Q: The target is the forespore capture DNA-binding protein RefZ, from Bacillales: MKQERDTVSKRSVIQAAIQLFNNKGFHGTSVRDIASKAEVNVALISYYFNGKKGLAEFLMTSFLEGYVKEIEAAYQQLEGHSAKTCLIDAIERVMEYQYLNRQLARFVHREITFDSVLVREIMTTYLAKEKYYFTRILEVGFARKEFRPQPIDYIVMQMKGMLSMPFLHPQYILEVHHIQPNERYFIEKYNKQLYQWIQLTVCKEKKWDERPLVMNG

The starting nanobody, numbered sequentially along its chain, is: QVQLQESGGGLVQPGGSLRLSCAASGFTINDYAMSWVRQAPGEGREWVSDIIPETTITFYADSVKGRFTIARDNVKNTLYLLMDSLKSDDTAVYYCARNDSPRITLVDEIDHWGQGTQVTVSS

Predicted complex (target, then binder):
Amino acid sequence: MKQERDTVSKRSVIQAAIQLFNNKGFHGTSVRDIASKAEVNVALISYYFNGKKGLAEFLMTSFLEGYVKEIEAAYQQLEGHSAKTCLIDAIERVMEYQYLNRQLARFVHREITFDSVLVREIMTTYLAKEKYYFTRILEVGFARKEFRPQPIDYIVMQMKGMLSMPFLHPQYILEVHHIQPNERYFIEKYNKQLYQWIQLTVCKEKKWDERPLVMNG
Amino acid sequence: QVQLQESGGGLVQPGGSLRLSCAASGFTINDYAMSWVRQAPGEGREWVSDIIPETTITFYADSVKGRFTIARDNVKNTLYLLMDSLKSDDTAVYYCARNDSPRITLVDEIDHWGQGTQVTVSS
Repeated sequence: MKQERDTVSKRSVIQAAIQLFNNKGFHGTSVRDIASKAEVNVALISYYFNGKKGLAEFLMTSFLEGYVKEIEAAYQQLEGHSAKTCLIDAIERVMEYQYLNRQLARFVHREITFDSVLVREIMTTYLAKEKYYFTRILEVGFARKEFRPQPIDYIVMQMKGMLSMPFLHPQYILEVHHIQPNERYFIEKYNKQLYQWIQLTVCKEKKWDERPLVMNG
Repeated sequence: QVQLQESGGGLVQPGGSLRLSCAASGFTINDYAMSWVRQAPGEGREWVSDIIPETTITFYADSVKGRFTIARDNVKNTLYLLMDSLKSDDTAVYYCARNDSPRITLVDEIDHWGQGTQVTVSS
């Protein structure tokens, strides 16, 4: 078991940090809180992670790296699929990714509202990539006459808000709407509304496709 | 009642691949730290891989890193271990395990185990 003890301590610290950062935020969590919950000496956190900041950076980058890869995977399908299909796929992938990573999603979405060196690094590295891939899908869809001419930056901002809302505000959903935000049924229903928003707001109106109807009669 | 049922083991040549499955019932696998642990003939139990609850963060023993992938399918409530580039050293009974706490614990402290599935890599 020569490496098991060291890896258990390191993994316990990471898990404790996830729970505490999700519950109390970065600023509300002390290194001592993490050490106590993980049942390790405080010195191990400095040694393995360069403290609380290193832990937060590890967790945020781990989440955002996977998050951006999901959007990229949908973007890469543009050559073989419509831009509408790729946009919906990107949304489905991002929503599923956040659902599987609920503790990290809330932590990350809350922390990027603060102005810090870490947050600025996150924005220039990962959030700019998120914007880039969504922008490219929207631009291609416009060029292919699938999407309306739209102020793309504002569409991306509106999408960001809608994609993050269920994971940033689970208490609001539970306490005000009396809906269980952690159930797959909720995410499926929420996504259905997102797809309707895409159809009505982003996609070109279908040309009038109604030939005169013969009334049943 | 908590139940874990492994499957997918078998005999494979070196360099081959296998996918192990662990069907879980009585609990939701995304809510718990889930592990794969193996035991070679005449050896103690060796931790192989973990996945942290409500995340996609995973850990691997050095002996399997780069060759094995742990994954969850929350729709089927099933844990997987995808094993590539198998070596004779990987011959073991592979167990799916659930930690009783969302916290990862030492192998000797895990209380919920499956029956195990035999993987044999013959050289």

A: Every structure and outcome here comes from prediction, and none is measured.

Q: The first round puts glutamine in place of the nanobody's Glu54, in CDR2. The glutamate makes a salt bridge and a backbone hydrogen bond with target Arg102. What happens?

A: The rank is about the same, so the starting design remains the template. Gln54 rests against target Arg102 and Gln103 and hydrogen-bonds to the latter, which may offset the lost salt bridge.

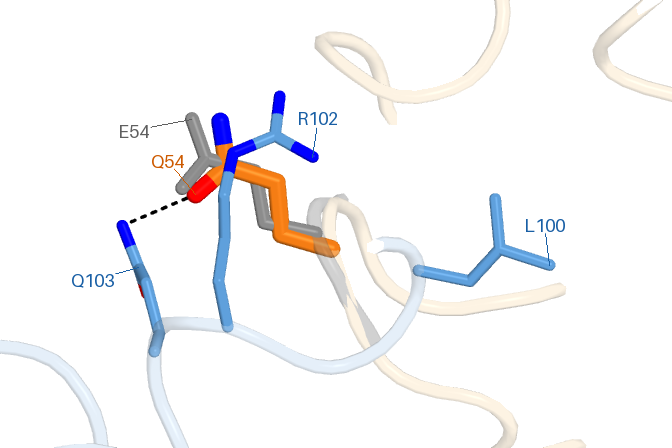
Glutamine (orange) in place of Glu54 (gray), with target Leu100, Arg102 and Gln103 in blue. Here and below, any dashes link polar atoms that lie close in one sampled model; only those that persist from model to model count as bonds in the text.

Q: What about tyrosine in place of Phe59, the CDR2 ring lying against target Arg11 and Ile14?

A: That ranks far lower and is dropped. No reliable binding pose emerges. Perhaps this patch has neither room nor a polar partner for the added hydroxyl.

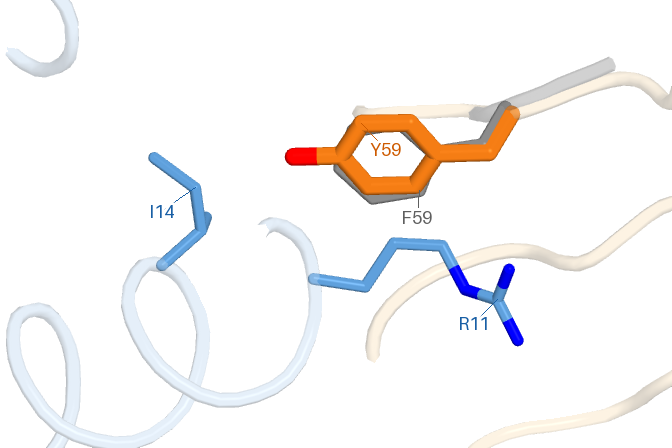
Tyrosine in place of Phe59, with target Arg11 and Ile14.

Q: And tryptophan in place of Thr55? This CDR2 threonine touches target Leu104, and its backbone hydrogen-bonds to that of target Leu100.

A: The mutation is predicted to destabilize the complex greatly, so Thr55 stays. The nanobody's placement becomes uncertain, possibly because an indole cannot fit where the backbones run so close.

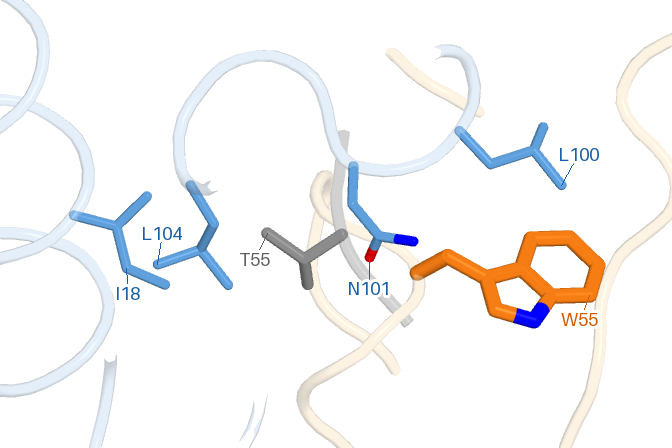
Tryptophan in place of Thr55, with target Ile18, Leu100, Asn101 and Leu104.

Q: In CDR3, Val107 leans on target Glu4 and makes a backbone hydrogen bond with it. How does asparagine in place of Val107 fare?

A: It ranks lower, and the template is unchanged. The pose is too doubtful to read, but a polar amide may replace valine's nonpolar contact poorly.

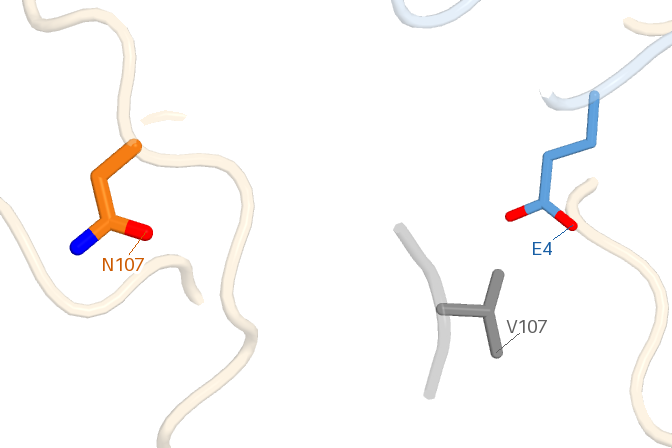
Asparagine in place of Val107, overlaid on the earlier pose beside target Glu4.

Q: What does glycine in place of Glu54 do, given the glutamate's salt bridge and backbone bond with target Arg102?

A: It is predicted to stabilize the complex, and this variant becomes the template. Gly54 bonds backbone to backbone with target Gln103, while the nanobody's Arg103 gains contact with target Glu39. Glycine allows unusual backbone angles, which may help CDR2 settle against the target.

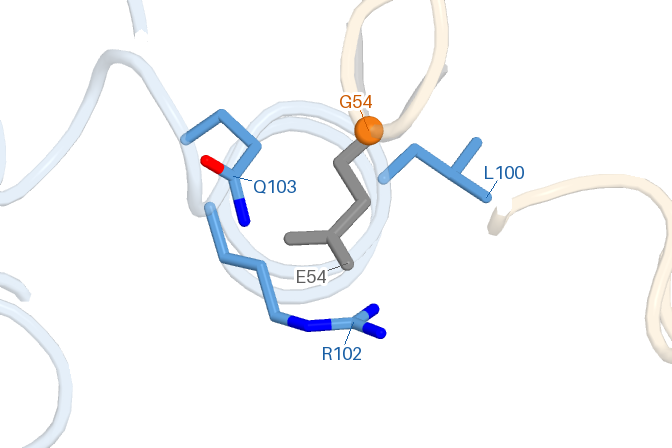
Glycine in place of Glu54, with target Leu100, Arg102 and Gln103.

Q: Next is threonine in place of Ala33, a CDR1 residue that only grazes target Gln15.

A: The variant ranks lower and is set aside. Thr33 hydrogen-bonds to target Gln15, but CDR3 loses backbone bonds from Pro102 to that same glutamine and from Val107 to target Glu4. The new bond may cost more than it returns.

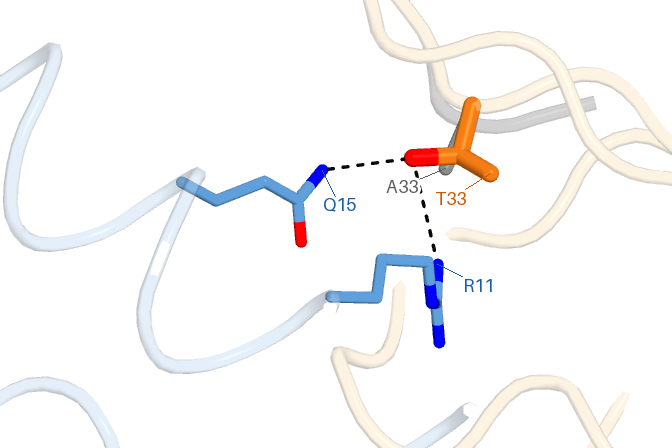
Threonine in place of Ala33, with target Arg11 and Gln15.

Q: Now a combination: glutamate in place of Gly54 and serine in place of Thr56 in CDR2, with glutamate in place of Arg103 and proline in place of Ile104 in CDR3. Gly54 bonds to target Gln103, Thr56 to target Asn101, and Arg103 pairs with target Glu39. Ile104 covers target Val8, Arg11 and Ser12, with a backbone bond to the serine.

A: Together they rank lower, so none is kept. Glu54 regains its salt bridge and Ser56 keeps the hydrogen bonds, but the nanobody's Glu103 loses the pairing with target Glu39. Pro104, which has no amide hydrogen, loses the bond to target Ser12, and Thr55 loses its backbone bond too. Any of these losses could contribute.

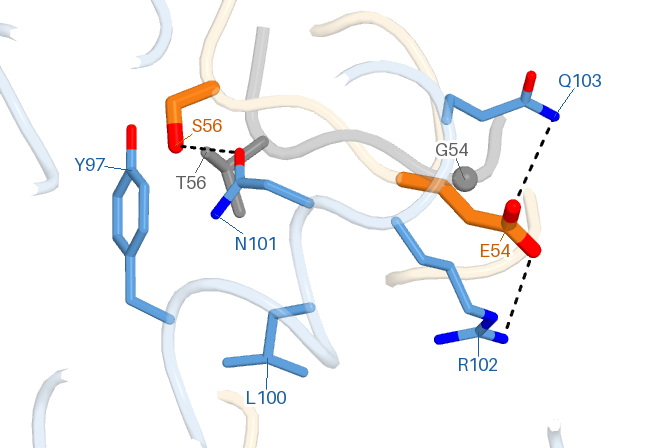
Glutamate in place of Gly54 and serine in place of Thr56, with target Asn101, Arg102 and Gln103.

Q: Another set has serine in place of Asn30, alanine in place of Asp31, threonine in place of Asp50 and isoleucine in place of Leu106. In CDR1, Asn30 brushes target Leu100 and Arg102, and Asp31 forms a salt bridge with that arginine. CDR2's Asp50 pairs with target Arg11, and CDR3's Leu106 lies on target Glu4 and Val8.

A: This set is predicted to destabilize the complex severely and is discarded. It yields no dependable pose. Removing acidic partners of the target's arginines is a plausible cause, though no mutation is isolated.

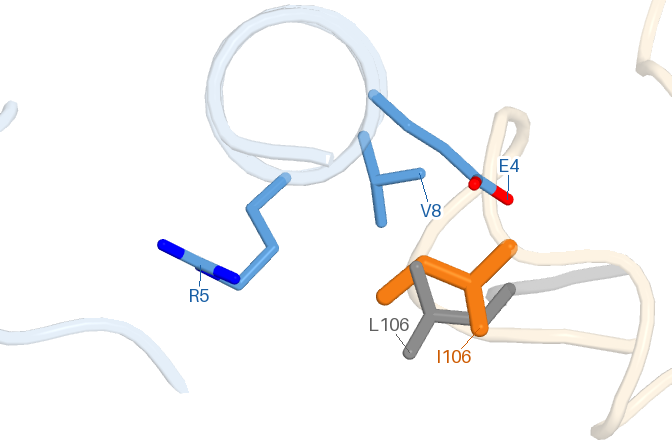
Isoleucine in place of Leu106, overlaid on the earlier pose with target Glu4, Arg5 and Val8.

Q: How about leucine in place of Ile57, where CDR2 meets target Leu104?

A: The rank hardly moves, and the template keeps Ile57. Leu57 meets the same target leucine, suggesting that either branching pattern serves this hydrophobic contact.

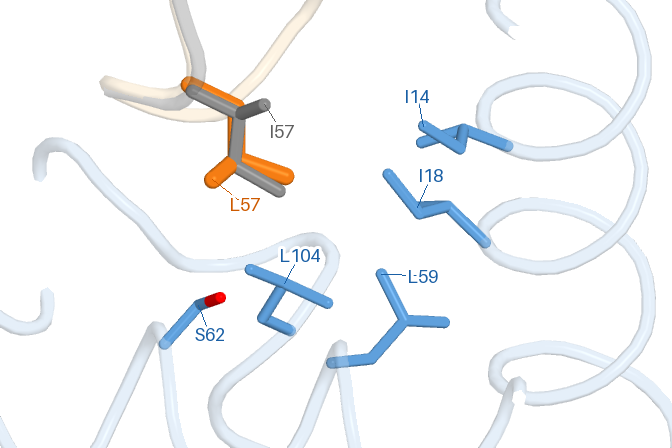
Leucine in place of Ile57, with target Ile14, Ile18 and Leu104.

Q: And tyrosine in place of Gly54, whose backbone bonds to that of target Gln103?

A: It ranks far lower, so glycine stays. Tyr54 lies against target Arg102 and Gln103 without the backbone bond, and the nanobody's Asp31 loses its salt bridge to that arginine. Glutamate and glutamine are tolerated here, but a bulky ring may obstruct the loop's approach.

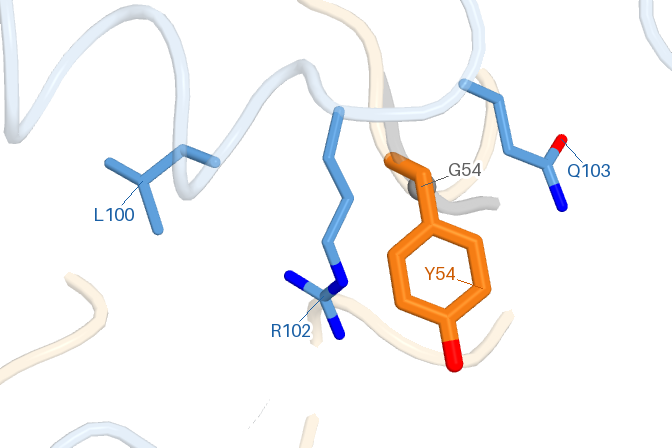
Tyrosine in place of Gly54, with target Leu100, Arg102 and Gln103.

Q: This round has aspartate in place of Pro53 and serine in place of Thr55 in CDR2, plus glycine in place of Ser101 and tyrosine in place of Leu106 in CDR3. Pro53 contacts target Gln15, which Ser101 just reaches. Thr55 touches target Ile18 and Leu104 and bonds to target Leu100, while Leu106 lies on target Glu4 and Val8.

A: The combination ranks far below the template and is dropped. With no trustworthy pose, the cause is unclear, though losing the methyl group of Thr55 could weaken its hydrophobic fit.

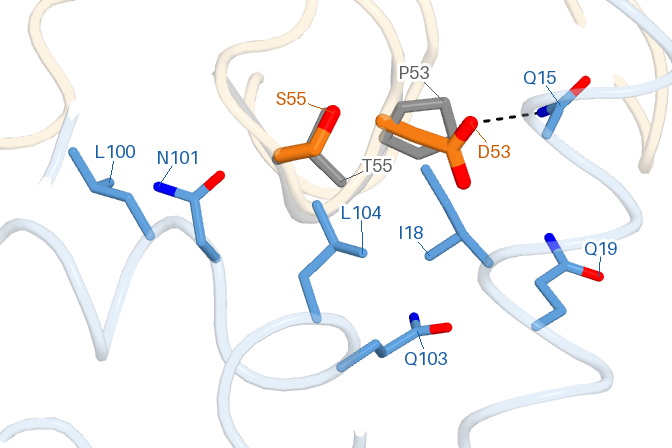
Serine in place of Thr55 and aspartate in place of Pro53, with target Gln15, Ile18, Leu100 and Leu104.

Q: What about just leucine in place of Thr55, where the threonine meets target Ile18, Leu100 and Leu104?

A: Leucine is predicted to destabilize the complex greatly, and Thr55 is retained. The binding geometry is again unresolved. Taken with the tryptophan result, this suggests a site that suits a small, beta-branched residue despite its hydrophobic lining.

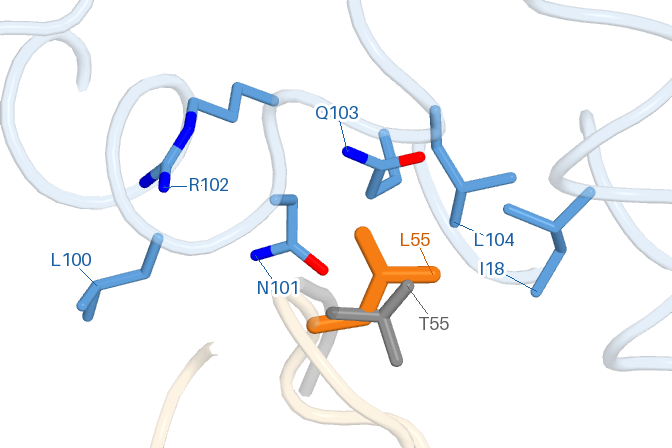
Leucine in place of Thr55, overlaid on the earlier pose with target Ile18, Leu100 and Leu104.

Q: CDR3's Thr105 only skims target Val8. What follows from asparagine in place of Thr105?

A: The rank is essentially level, so the template stands. Asn105 is just as peripheral. Elsewhere, Pro102 gains contact with target Lys37 and Asp31 loses its salt bridge to target Arg102, changes that may cancel.

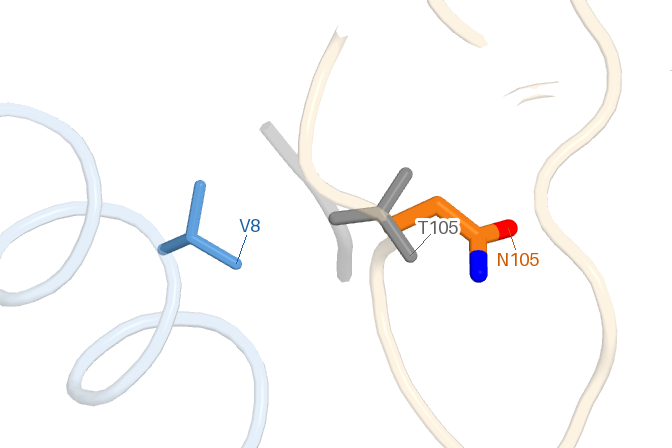
Asparagine in place of Thr105, with target Val8.

Q: Then take leucine in place of Thr105, at that same edge, with leucine in place of Ile110, a CDR3 residue lacking any consistent target contact.

A: The pair ranks higher, and both enter the template. Leu105 still only skims target Val8, and Leu110 makes no lasting contact, so the contacts do not explain the gain.

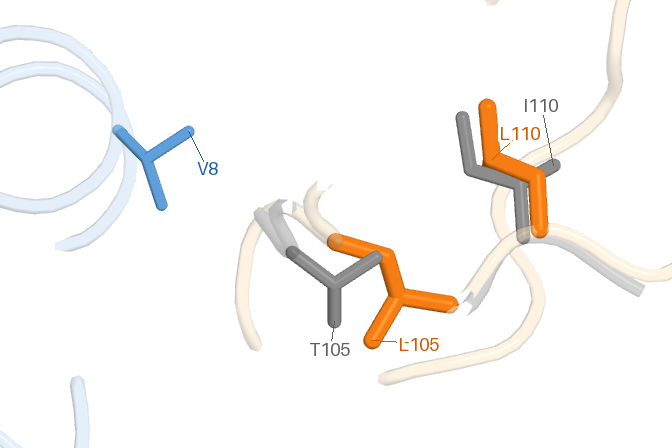
Leucine in place of both Thr105 and Ile110, with target Val8.

Q: What comes of alanine in place of Pro53, which sits against target Gln15?

A: It is predicted to stabilize the complex and is carried forward. Ala53 has only faint contact with target Gln15 and Gln103. Any benefit may lie in freeing the CDR2 backbone from proline's ring.

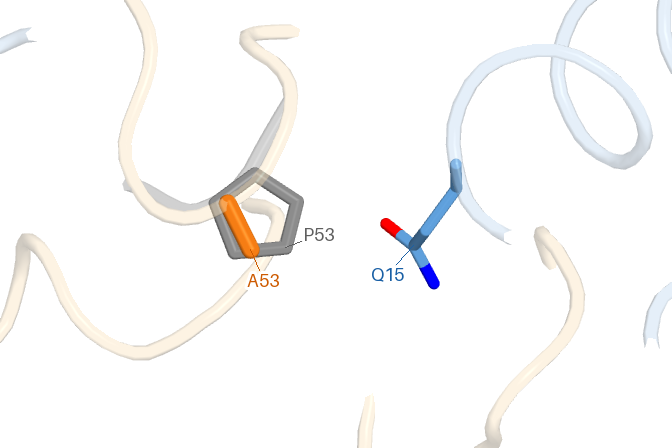
Alanine in place of Pro53, with target Gln15.

Q: Next come aspartate in place of Asn30, threonine in place of Ala33, proline in place of Ala53 and aspartate in place of Pro102. Asn30 brushes target Tyr99, Leu100 and Arg102, and both alanines graze target Gln15. CDR3's Pro102 has a backbone bond to that glutamine and touches target Lys37.

A: This variant ranks higher and becomes the template. Asp30 forms a salt bridge with target Arg102 as Asp31 loses its own. Asp102 keeps the proline's contacts and adds a salt bridge to target Lys37. Thr33 hydrogen-bonds to target Gln15, and Pro53 scarcely reaches target Gln103. Since alanine outranks both Thr33 and Pro53 in single comparisons, the aspartates may be what helps, but no variant tests them separately.

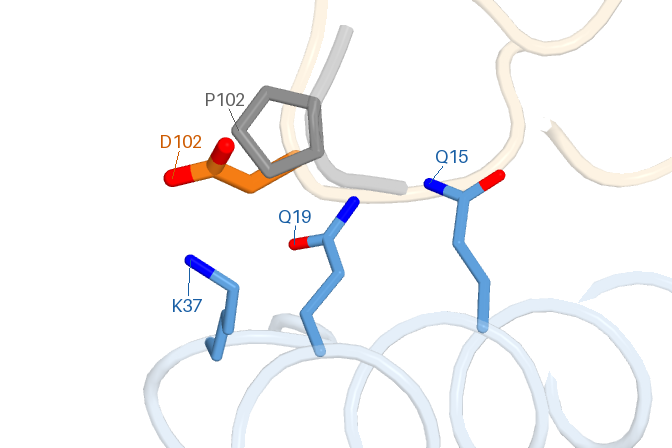
Aspartate in place of Pro102, with target Gln15, Gln19 and Lys37.

Q: How does lysine in place of Leu106 do? The leucine now lies across target Glu4, Arg5 and Val8.

A: It ranks about level, and Leu106 stays. Lys106 still touches target Val8 but brings a positive charge near target Arg5, and Val107 loses its backbone bond to target Glu4. A new contact between the nanobody's Val75 and target Arg184 may compensate.

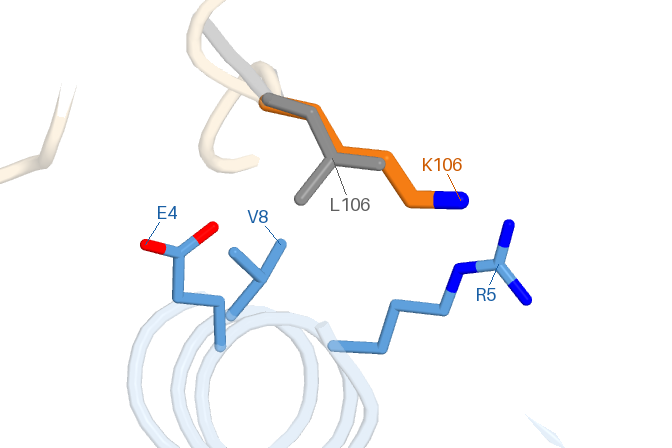
Lysine in place of Leu106, with target Glu4, Arg5 and Val8.

Q: And arginine in place of Pro53, which now has only slight contact with target Gln103?

A: There is no clear change in rank, so the template holds. Arg53 rests on target Gln15 and hydrogen-bonds to target Gln19, while Ser101 gains a backbone bond to target Gln15. The cost of fixing a long, flexible side chain may absorb those gains.

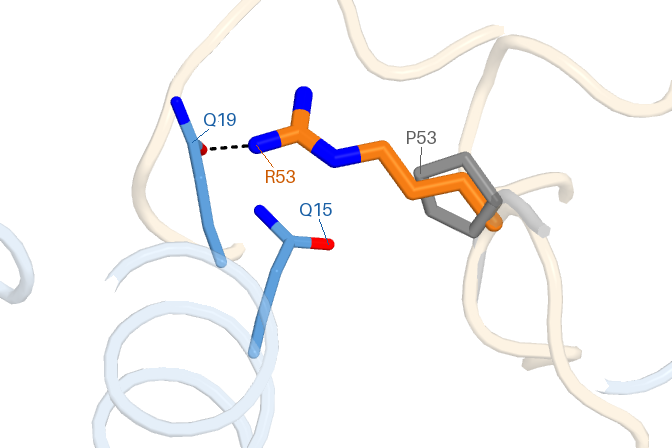
Arginine in place of Pro53, with target Gln15 and Gln19.

Q: Which design ranks highest overall?

A: The one carrying Asp30, Thr33, Gly54, Asp102, Leu105 and Leu110. It ranks far higher than the start, and its interface is predicted with confidence: QVQLQESGGGLVQPGGSLRLSCAASGFTIDDYTMSWVRQAPGEGREWVSDIIPGTTITFYADSVKGRFTIARDNVKNTLYLLMDSLKSDDTAVYYCARNDSDRILLVDELDHWGQGTQVTVSS

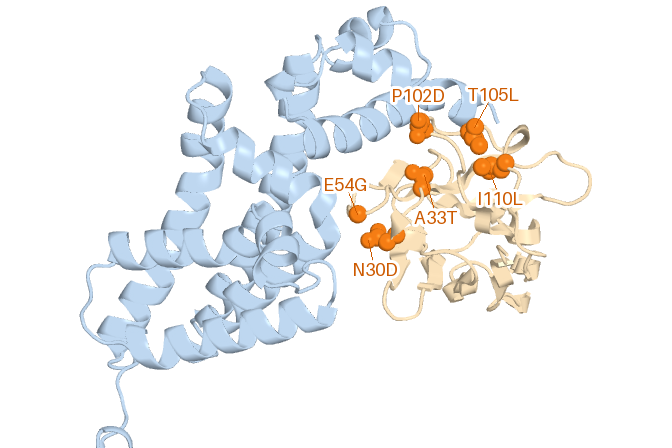
The final complex, with the target pale blue, the nanobody pale orange and side chains that differ from the start as orange spheres.

Q: So what does this target want from a binder?

A: The predictions favor a CDR2 that fits closely against the target's helices. That means glycine at 54 and a compact threonine at 55 for backbone pairing, with Thr56 hydrogen-bonding to target Asn101. An aliphatic residue at 57 covers target Leu104, and phenylalanine at 59 lies on target Arg11 and Ile14. In CDR3, the nonpolar Ile104, Leu106 and Val107 follow the target helix from Glu4 to Gln15, although 106 also tolerates lysine.

Around these, the favored design matches charges. Its Asp30, Asp50, Asp102 and Asp108 meet target Arg102, Arg11, Lys37 and Arg5, respectively, and its Arg103 meets target Glu39, though none of these pairings is tested alone.

The predictions argue against tyrosine at 54 or 59, larger side chains at 55 and asparagine at 107. They also disfavor combinations that strip away charged partners, and side-chain hydrogen bonds gained at the expense of backbone ones.